# Designing a minibinder against a PIN domain-containing protein

The target was a PIN domain-containing protein.

Target sequence: MSTHFETVVLDSQGLSAWVAQDRKVLAMFQVFHGMGADLVVSANTIVEVSHSRVNLPRLNWALSRVKVEPVTEQAAKAAAELLKSAGLHGHKYAIDATVAEAALRQPPPVAVLTSDTDDMAKLCNDRVRLIAL

Starting binder: NEELRRLIRRLRRRVRRARRRYRRGRRARGRDEEAMREGREEVRETLMEVFITMGELDKMDLTPEEVARYKRELDAVLREGIEFLRELAQ

Backbone model:
């Protein structure tokens, strides 16, 4: 079992839990930091986690500590190919696909923190390690 | 689920051993940096295994009562690891 990662990608559940100061997620962050891993989010994750009740100062602080990957036209097209290959419907899985696309571009070994490893596995295949929240 | 119980016991022992190795290295005359480094690395590896195991319990052939019990046991290991992580931050 590999426990060393160069990159850790957070989906909206991971970022939201970090903003909420979830004890387990804070411990995960400390472990990843101790390994020298970079934390990455897709720009679409910011949209997904944002709502009227979000603690903006904590969100902005968390975002200052991660690399935010833009969803360019090229990235969107690559994410669409992931959906096509997985047989998934875009209007339901579009955000997940952009997270997967961002993860697949990062320096390996890559982990993805997600609340639903089954959906993310369809998009990433076995090219990244999925860690359930 | 004898295998899962053995795994949890092993993870707890590894956290405790990592902490002892770190503390022994810290207290040694001239400070044993290798022992301290090895303790830090082992607890990080162990806690990663804890995180992964906790996330996979729902996919194992377990009753809901067993899942709850093993989550509590793994959480106890995690709490011991968090105490050590706080010590590392000092």
């Amino acid at each position: 079992m590999s426990t060393h990662f160069e990159t850790v990608v957070l989906d909206s559940q991971g970022l939201s839990a970090w903003v909420a100061q979830d004890r387990k997620v804070l411990a995960m962050f400390q472990v990843f930091h101790g390994m020298g891993a970079d934390l990455v989010v897709s720009a679409n994750t910011i949209v997904e986690v944002s709502h009227s009740r979000v603690n903006l100062p904590r969100l902005n602080w968390a975002l200052s500590r991660v690399k935010v990957e833009p969803v360019t036209e090229q990235a969107a097209k690559a994410a669409a190919e992931l959906l096509k290959s997985a047989g998934l419907h875009g209007h339901k899985y579009a955000i997940d696909a952009t997270v997967a696309e961002a993860a697949l571009r990062q320096p390996p070994p890559v982990a993805v923190l997600t609340s639903d490893t089954d959906d993310m596995a369809k998009l990433c295949n076995d090219r990244v390690r999925l860690i359930a929240l | 689920n004898e295998e899962l119980r053995r795994l949890i016991r092993r993870l707890r022992r590894r956290v405790r051993r990592a902490r002892r190795r770190y503390r022994r290295g810290r207290r040694a005359r001239g400070r044993d940096e290798e022992a301290m480094r090895e303790g830090r690395e082992e607890v990080r590896e162990t806690l990663m295994e804890v995180f992964i195991t906790m996330g996979e319990l729902d996919k194992m052939d377990l009753t809901p009562e067993e899942v709850a019990r093993y989550k509590r046991e793994l959480d106890a290991v995690l709490r011991e690891g968090i105490e050590f992580l706080r010590e590392l931050a000092q």

Every structure and every effect on binding described here was predicted by computation, and none was measured.

## Step 1: L78G

With L78G, computed binding went down sharply. Leu78, in the binder's third helix, had rested against the target's Lys24, and glycine kept no lasting contact. Binder Phe51 also shifted off Lys24 and Ala27 toward the target's Ile131. Glycine offers no side chain and tends to loosen helices, so both effects probably contributed.

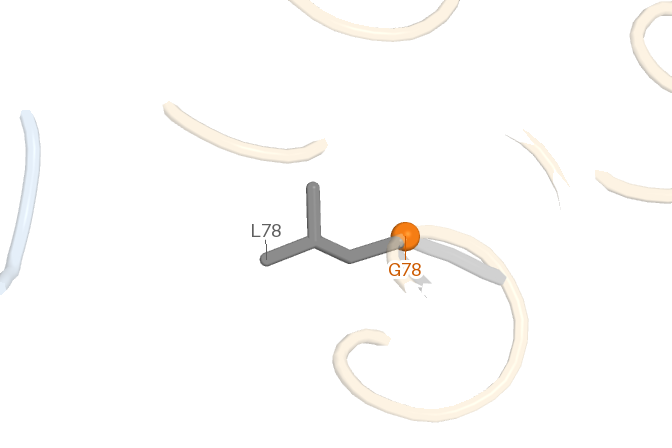
L78G, with the old binder laid onto the new pose and no target residue near enough to draw; close-ups show old side chains in gray, new ones in orange and target residues in blue. Here and below, any dashes link polar atoms that lie close in one sampled model; the text follows the consensus of the predictions, so the two can differ.

## Step 2: I52F

I52F left predicted binding about level. Ile52, in the binder's second helix, had touched the target's Met1 and Arg129, and phenylalanine reached Phe5 and Ile131 as well. The wider contact brought no evident benefit, so the starting design remained the parent, the best design so far and the base for the next mutation.

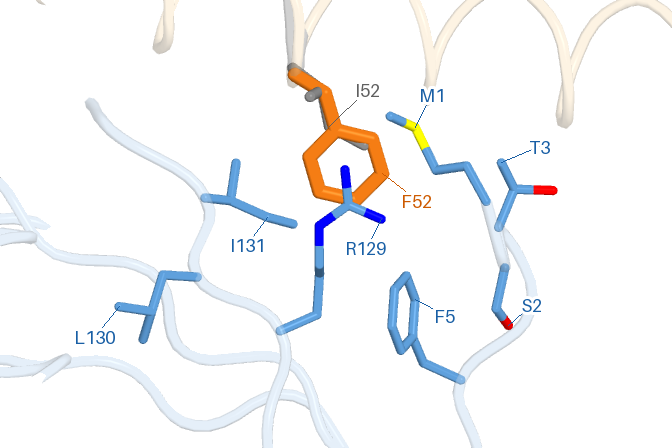
I52F beside target Met1, Phe5, Arg129 and Ile131.

## Step 3: L85A

L85A made a much poorer predicted binder. Leu85, in the third helix, had lain against the target's Gln30 and formed a backbone hydrogen bond with it. Alanine kept neither interaction, suggesting that leucine's bulk helped seat this end of the helix.

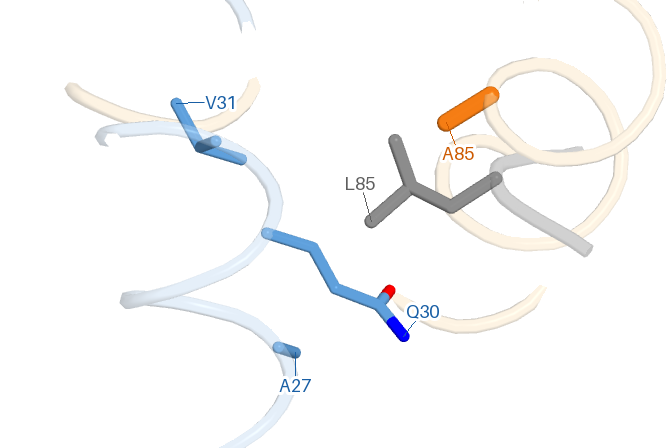
L85A with target Ala27, Gln30 and Val31.

## Step 4: E45H

E45H was predicted to be harmless, though no help. Glu45, in the second helix, had only grazed the target's Thr3. Histidine hydrogen-bonded to it and also met His4 and Met35, while binder Ile82 lost touch with the target's Arg23. The added contacts earned nothing overall, and glutamate stayed.

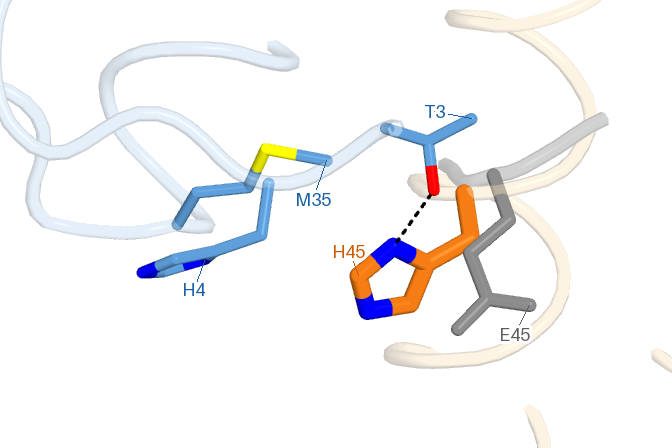
E45H near target Thr3, His4 and Met35.

## Step 5: M54S

Computed binding hardly moved with M54S. Met54, in the second helix, had just brushed the target's Lys24, and the small, polar serine fell out of reach. That light touch was apparently dispensable, and the parent was unchanged.

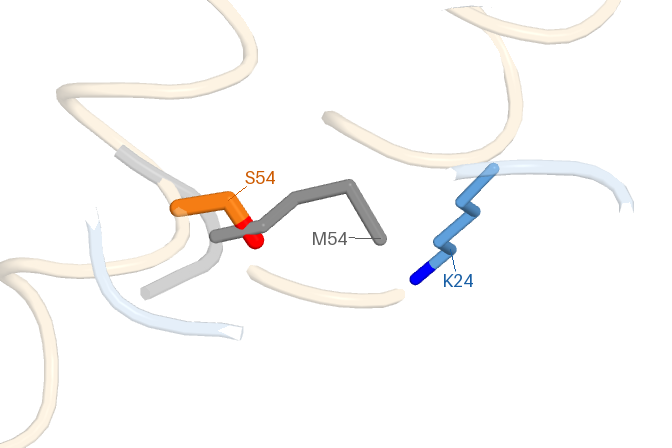
M54S and target Lys24.

## Step 6: R44Y

R44Y was a predicted gain and became the new parent. Arg44, in the second helix, had lain over the target's Val31 and Gly34. Tyrosine kept those contacts and added Met35, while binder Leu85 settled against the target's Ala27 and Val31. A flat aromatic ring plausibly suited this nonpolar stretch of helix better than a flexible, charged chain, especially where glycine left the surface open.

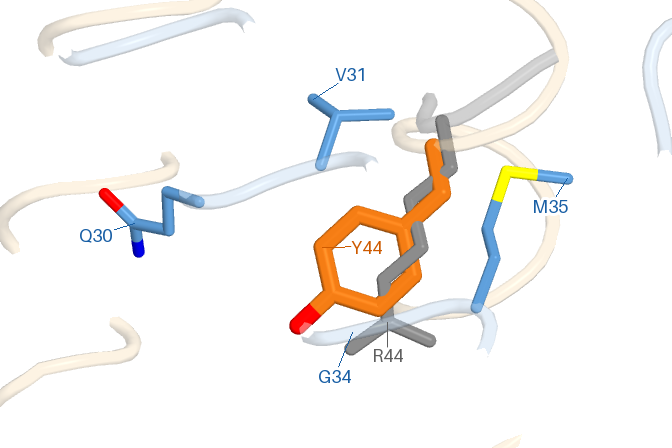
R44Y alongside target Gln30, Val31, Gly34 and Met35.

## Step 7: I52Y

The I52Y design was expected to be a weaker binder. In the new parent, Ile52 touched the target's Met1, Arg129 and Ile131, and tyrosine touched the same residues. A salt bridge between binder Asp75 and target Arg23, present in the starting design, also reappeared. These contacts did not explain the loss. Since phenylalanine had been tolerated, the added hydroxyl may have been the difficulty.

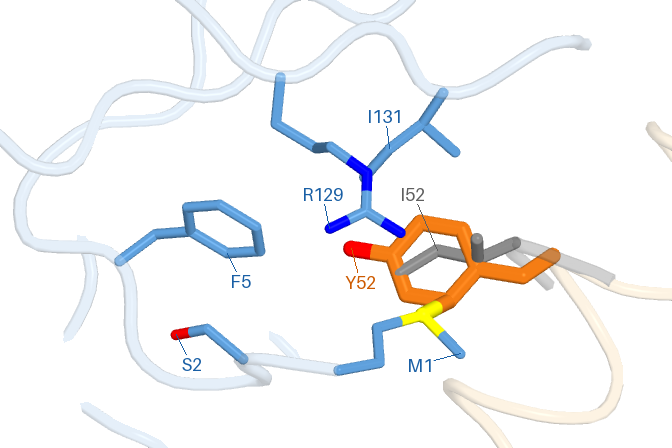
I52Y among target Met1, Phe5, Arg129 and Ile131.

## Step 8: M48F

M48F was predicted to be harmful. Met48, in the second helix, had nestled among the target's Thr3, Phe5, Val31, Phe32 and Met35. Phenylalanine reached Ile131 but gave up Val31 and Met35, and binder Lys59 lost its salt bridge to target Asp118. A flexible methionine probably followed this uneven, mostly hydrophobic surface better than a rigid ring could.

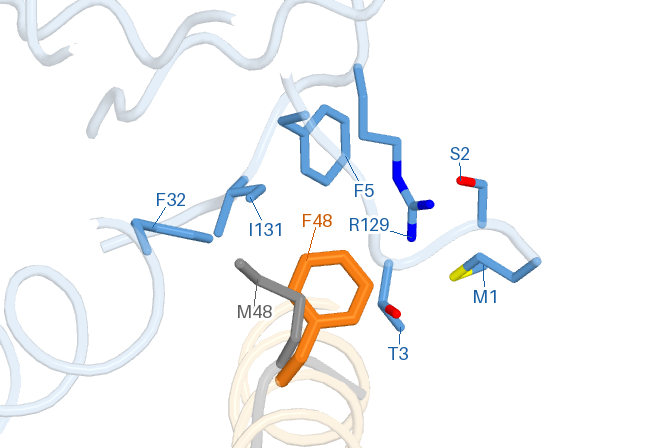
M48F with target Thr3, Phe5, Phe32 and Ile131.

## Step 9: I52F

Tried on the Tyr44 parent, I52F again made little difference to computed binding and was not kept. The ring traded the target's Met1 for Phe5 while retaining Arg129 and Ile131. Binder Lys59 lost its links to target Thr117 and Asp118 with no net penalty, which suggested that they were not essential.

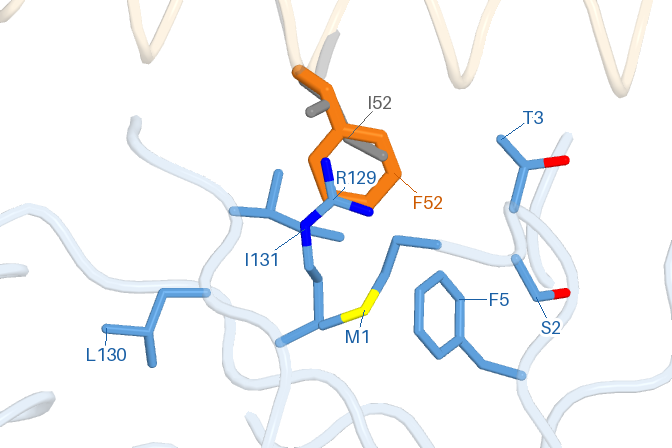
I52F in the Tyr44 design, near target Met1, Phe5, Arg129 and Ile131.

## Step 10: E45R

E45R brought neither a predicted gain nor a loss. Arginine, like glutamate, only skimmed the target's Thr3 and Met35, although the bridge from binder Asp75 to target Arg23 returned. With acidic, basic and histidine side chains all faring alike, position 45 seemed to be a tolerant spot on the rim. Glu45 remained.

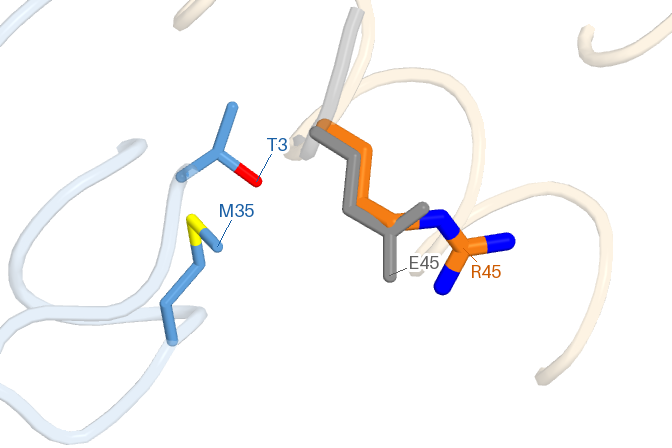
E45R next to target Thr3 and Met35.

## Step 11: I82V

I82V lowered computed binding. Ile82, in the third helix, had sat against the target's Ala27, which the shorter valine scarcely reached. Binder Leu85 also slipped off target Val31, and the return of the Asp75 salt bridge did not compensate. Position 82 appeared to need enough length to span the gap between the helices.

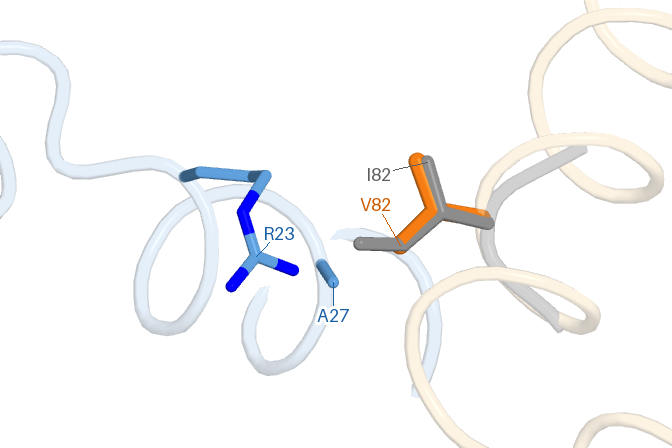
I82V opposite target Arg23 and Ala27.

## Step 12: L88V

L88V gave a poorer predicted binder. Leu88, near the end of the third helix, had only a glancing contact with the target's Gln30, and valine had none that held. Binder Leu85 lost Ala27, Val31 and its backbone hydrogen bond to Gln30, although Met54 and Asp75 gained contacts elsewhere. Valine branches close to the backbone and suits helices less well, so it may have unsettled the turn carrying Leu85.

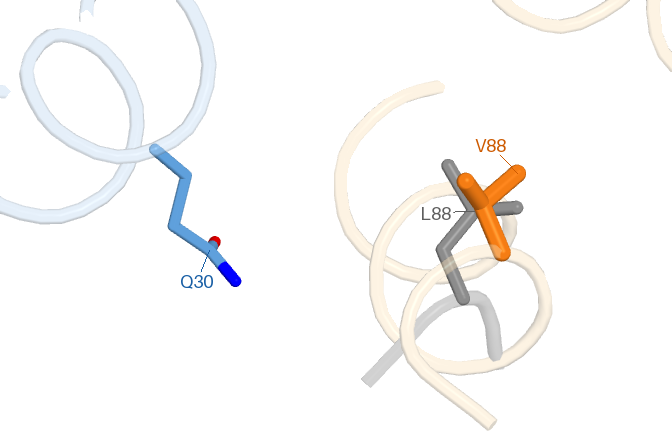
L88V and target Gln30.

## Step 13: Y44Q

Y44Q was a large predicted loss. Where tyrosine had covered the target's Val31, Gly34 and Met35, glutamine held only Gly34, and binder Leu85 came away from Val31 too. A smaller side chain with a polar tip was presumably a poor cover for this hydrophobic patch.

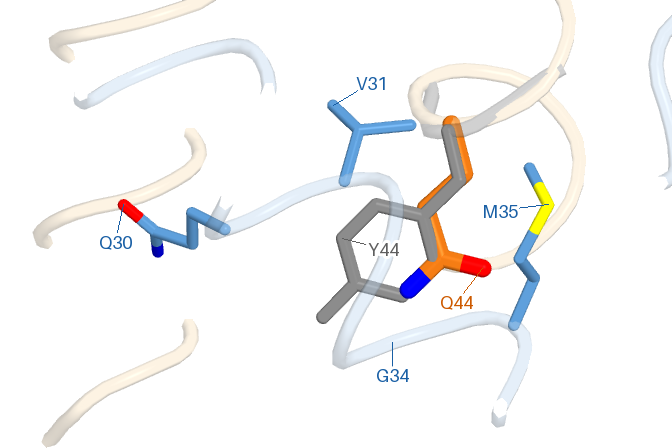
Y44Q beside target Gln30, Val31, Gly34 and Met35.

## Step 14: Y44M

Y44M was also expected to weaken binding, though less severely. Methionine held the target's Val31 but left Gly34 and Met35. Binder Leu85 again lost Val31, while Asp75 regained its salt bridge. Hydrophobic character alone seemed insufficient without the breadth of the ring.

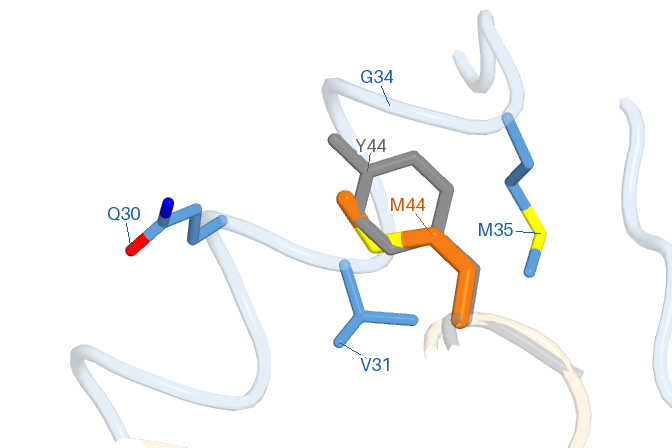
Y44M with target Gln30, Val31, Gly34 and Met35.

## Step 15: Y44A

Computed binding fell steeply with Y44A. Alanine made only faint contact with the target's Val31 and left Gly34 and Met35 uncovered. The binder also lost the Lys59 salt bridge to Asp118 and the Leu85 hydrogen bond to Gln30. Across the variants at position 44, tyrosine covered this patch most fully, which likely explained its advantage.

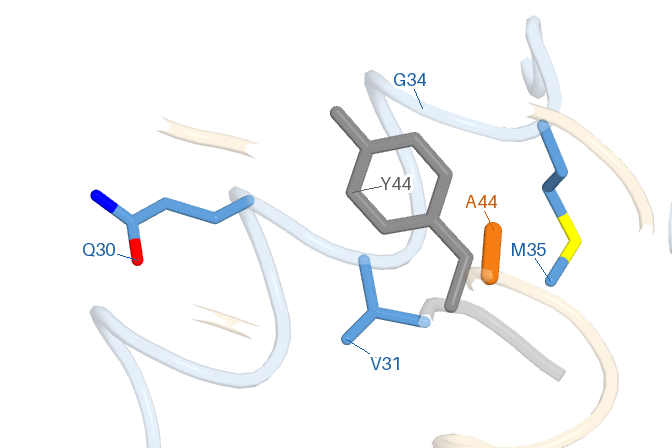
Y44A facing target Gln30, Val31, Gly34 and Met35.

## Step 16: F51M

F51M was predicted to do harm. Phe51, in the second helix, had spanned the target's Lys24, Ala27, Met28 and Val31. Methionine kept Met28 and Val31 but turned from Lys24 and Ala27 toward Phe32 and Ile131. Binder Asp58 replaced Lys59 as the hydrogen-bond partner of target Thr117, and Leu85 lost Val31. The ring had probably helped fix the binder's position along the target helix.

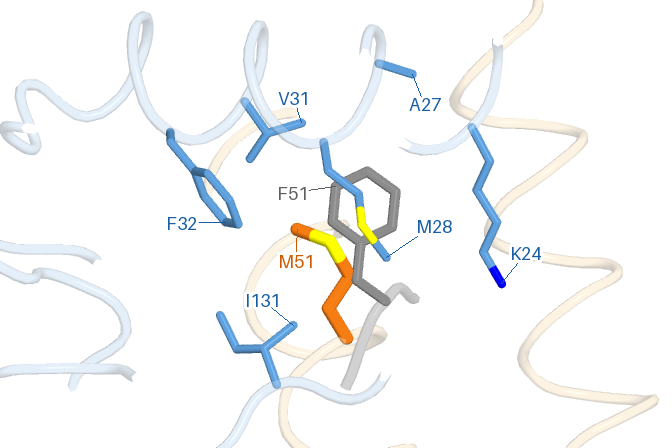
F51M among target Lys24, Ala27, Met28, Val31, Phe32 and Ile131.

## Step 17: I82E

I82E produced a better predicted binder and was carried forward with Tyr44. Glutamate preserved isoleucine's contact with the target's Ala27, lay along Arg23 and formed a salt bridge with it. Binder Asp75 bridged to Arg23 as well, but that pairing had also appeared in designs that fared no better or worse, so Glu82's own interactions were the likelier cause. It offered the reach that valine lacked, together with a complementary charge.

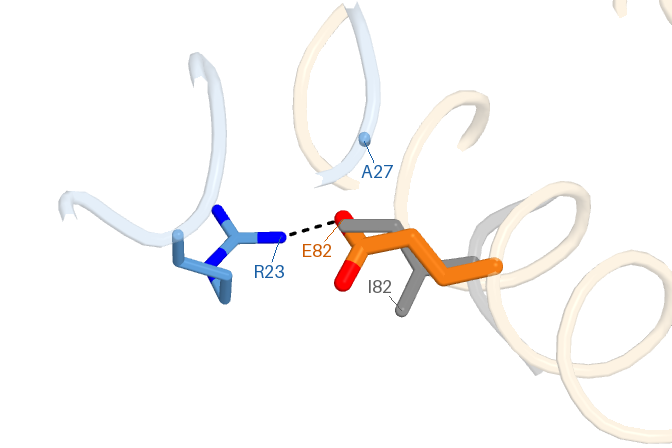
I82E opposite target Arg23 and Ala27.

## Step 18: R79Y

R79Y left computed binding essentially where it was. Arg79, in the third helix, had leaned on the target's Arg23, placing like charges close together. Tyrosine removed that pairing but kept only a marginal contact, and binder Lys59 lost its bridge to target Asp118. Any relief from repulsion may have been offset by the lost contacts, and Arg79 stayed.

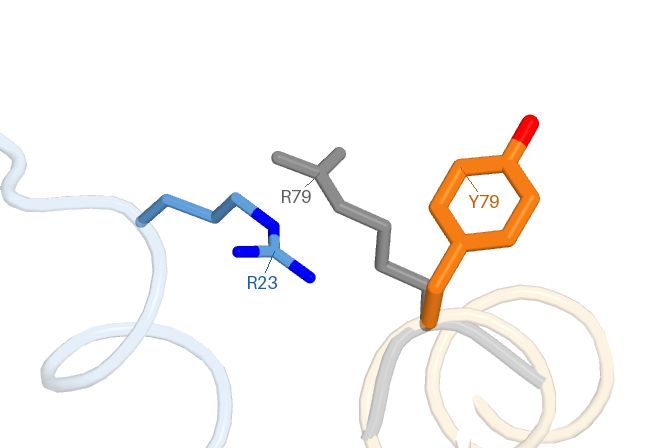
R79Y and target Arg23.

## Step 19: D75F

D75F was a predicted loss. Asp75, in the third helix, had formed a salt bridge with the target's Arg23, whereas phenylalanine rested on Lys24. Binder Glu56 gained a bridge to target Arg129, but Lys59 lost Asp118 and Leu85 lost Val31. An acid probably suited this positively charged corner better than a hydrophobic ring.

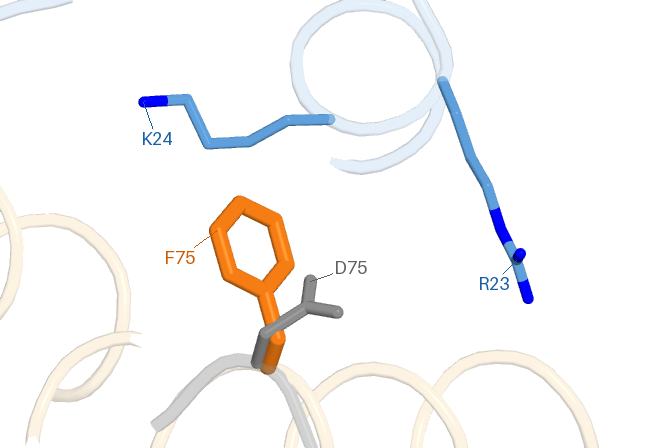
D75F near target Arg23 and Lys24.

## The final design and what the target wants

The best design overall carried R44Y and I82E. It was expected to be a much stronger binder than the starting design, and its interface was modelled with confidence.

Final binder: NEELRRLIRRLRRRVRRARRRYRRGRRARGRDEEAMREGREEVYETLMEVFITMGELDKMDLTPEEVARYKRELDAVLREGEEFLRELAQ

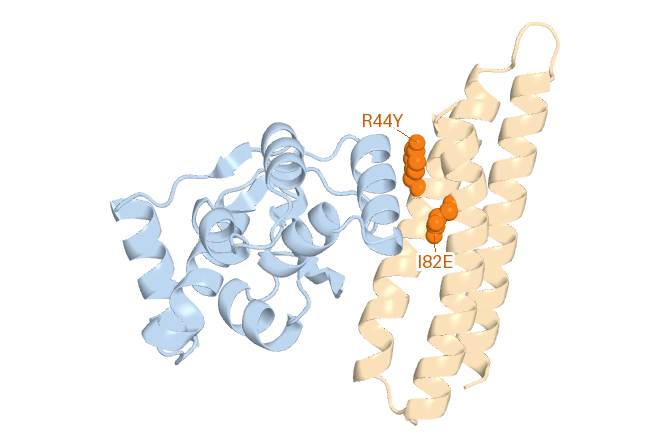
The final complex, with the target in pale blue, the binder in pale orange and the side chains changed by R44Y and I82E as orange spheres.

The predictions favored a binder whose second and third helices covered the target helix running from Arg23 to Met35. At the nonpolar end, they favored a broad ring at binder position 44, with tyrosine the best of those tried, and a flexible methionine at 48. They also favored phenylalanine at 51 across the target's Lys24, Ala27, Met28 and Val31, and leucines at 78 against Lys24, at 85 against Gln30, and at 88 just behind it. Binder Leu47 touched Val31 but was never varied.

At the charged end, the predictions favored acids facing the target's Arg23: aspartate at binder position 75, and glutamate at 82, long enough to lie against Ala27 as well. Positions 45, 54 and 79 accepted the mutations tried, and 52 accepted phenylalanine, but extra contacts at 45 and 52 brought no predicted reward.

The changes to avoid, by these predictions, were tyrosine at 52, phenylalanine at 48 or 75, methionine at 44 or 51, and valine at 82 or 88. The heaviest computed losses came from glutamine or alanine at 44, glycine at 78 and alanine at 85, each of which took away bulk that had rested on the target helix.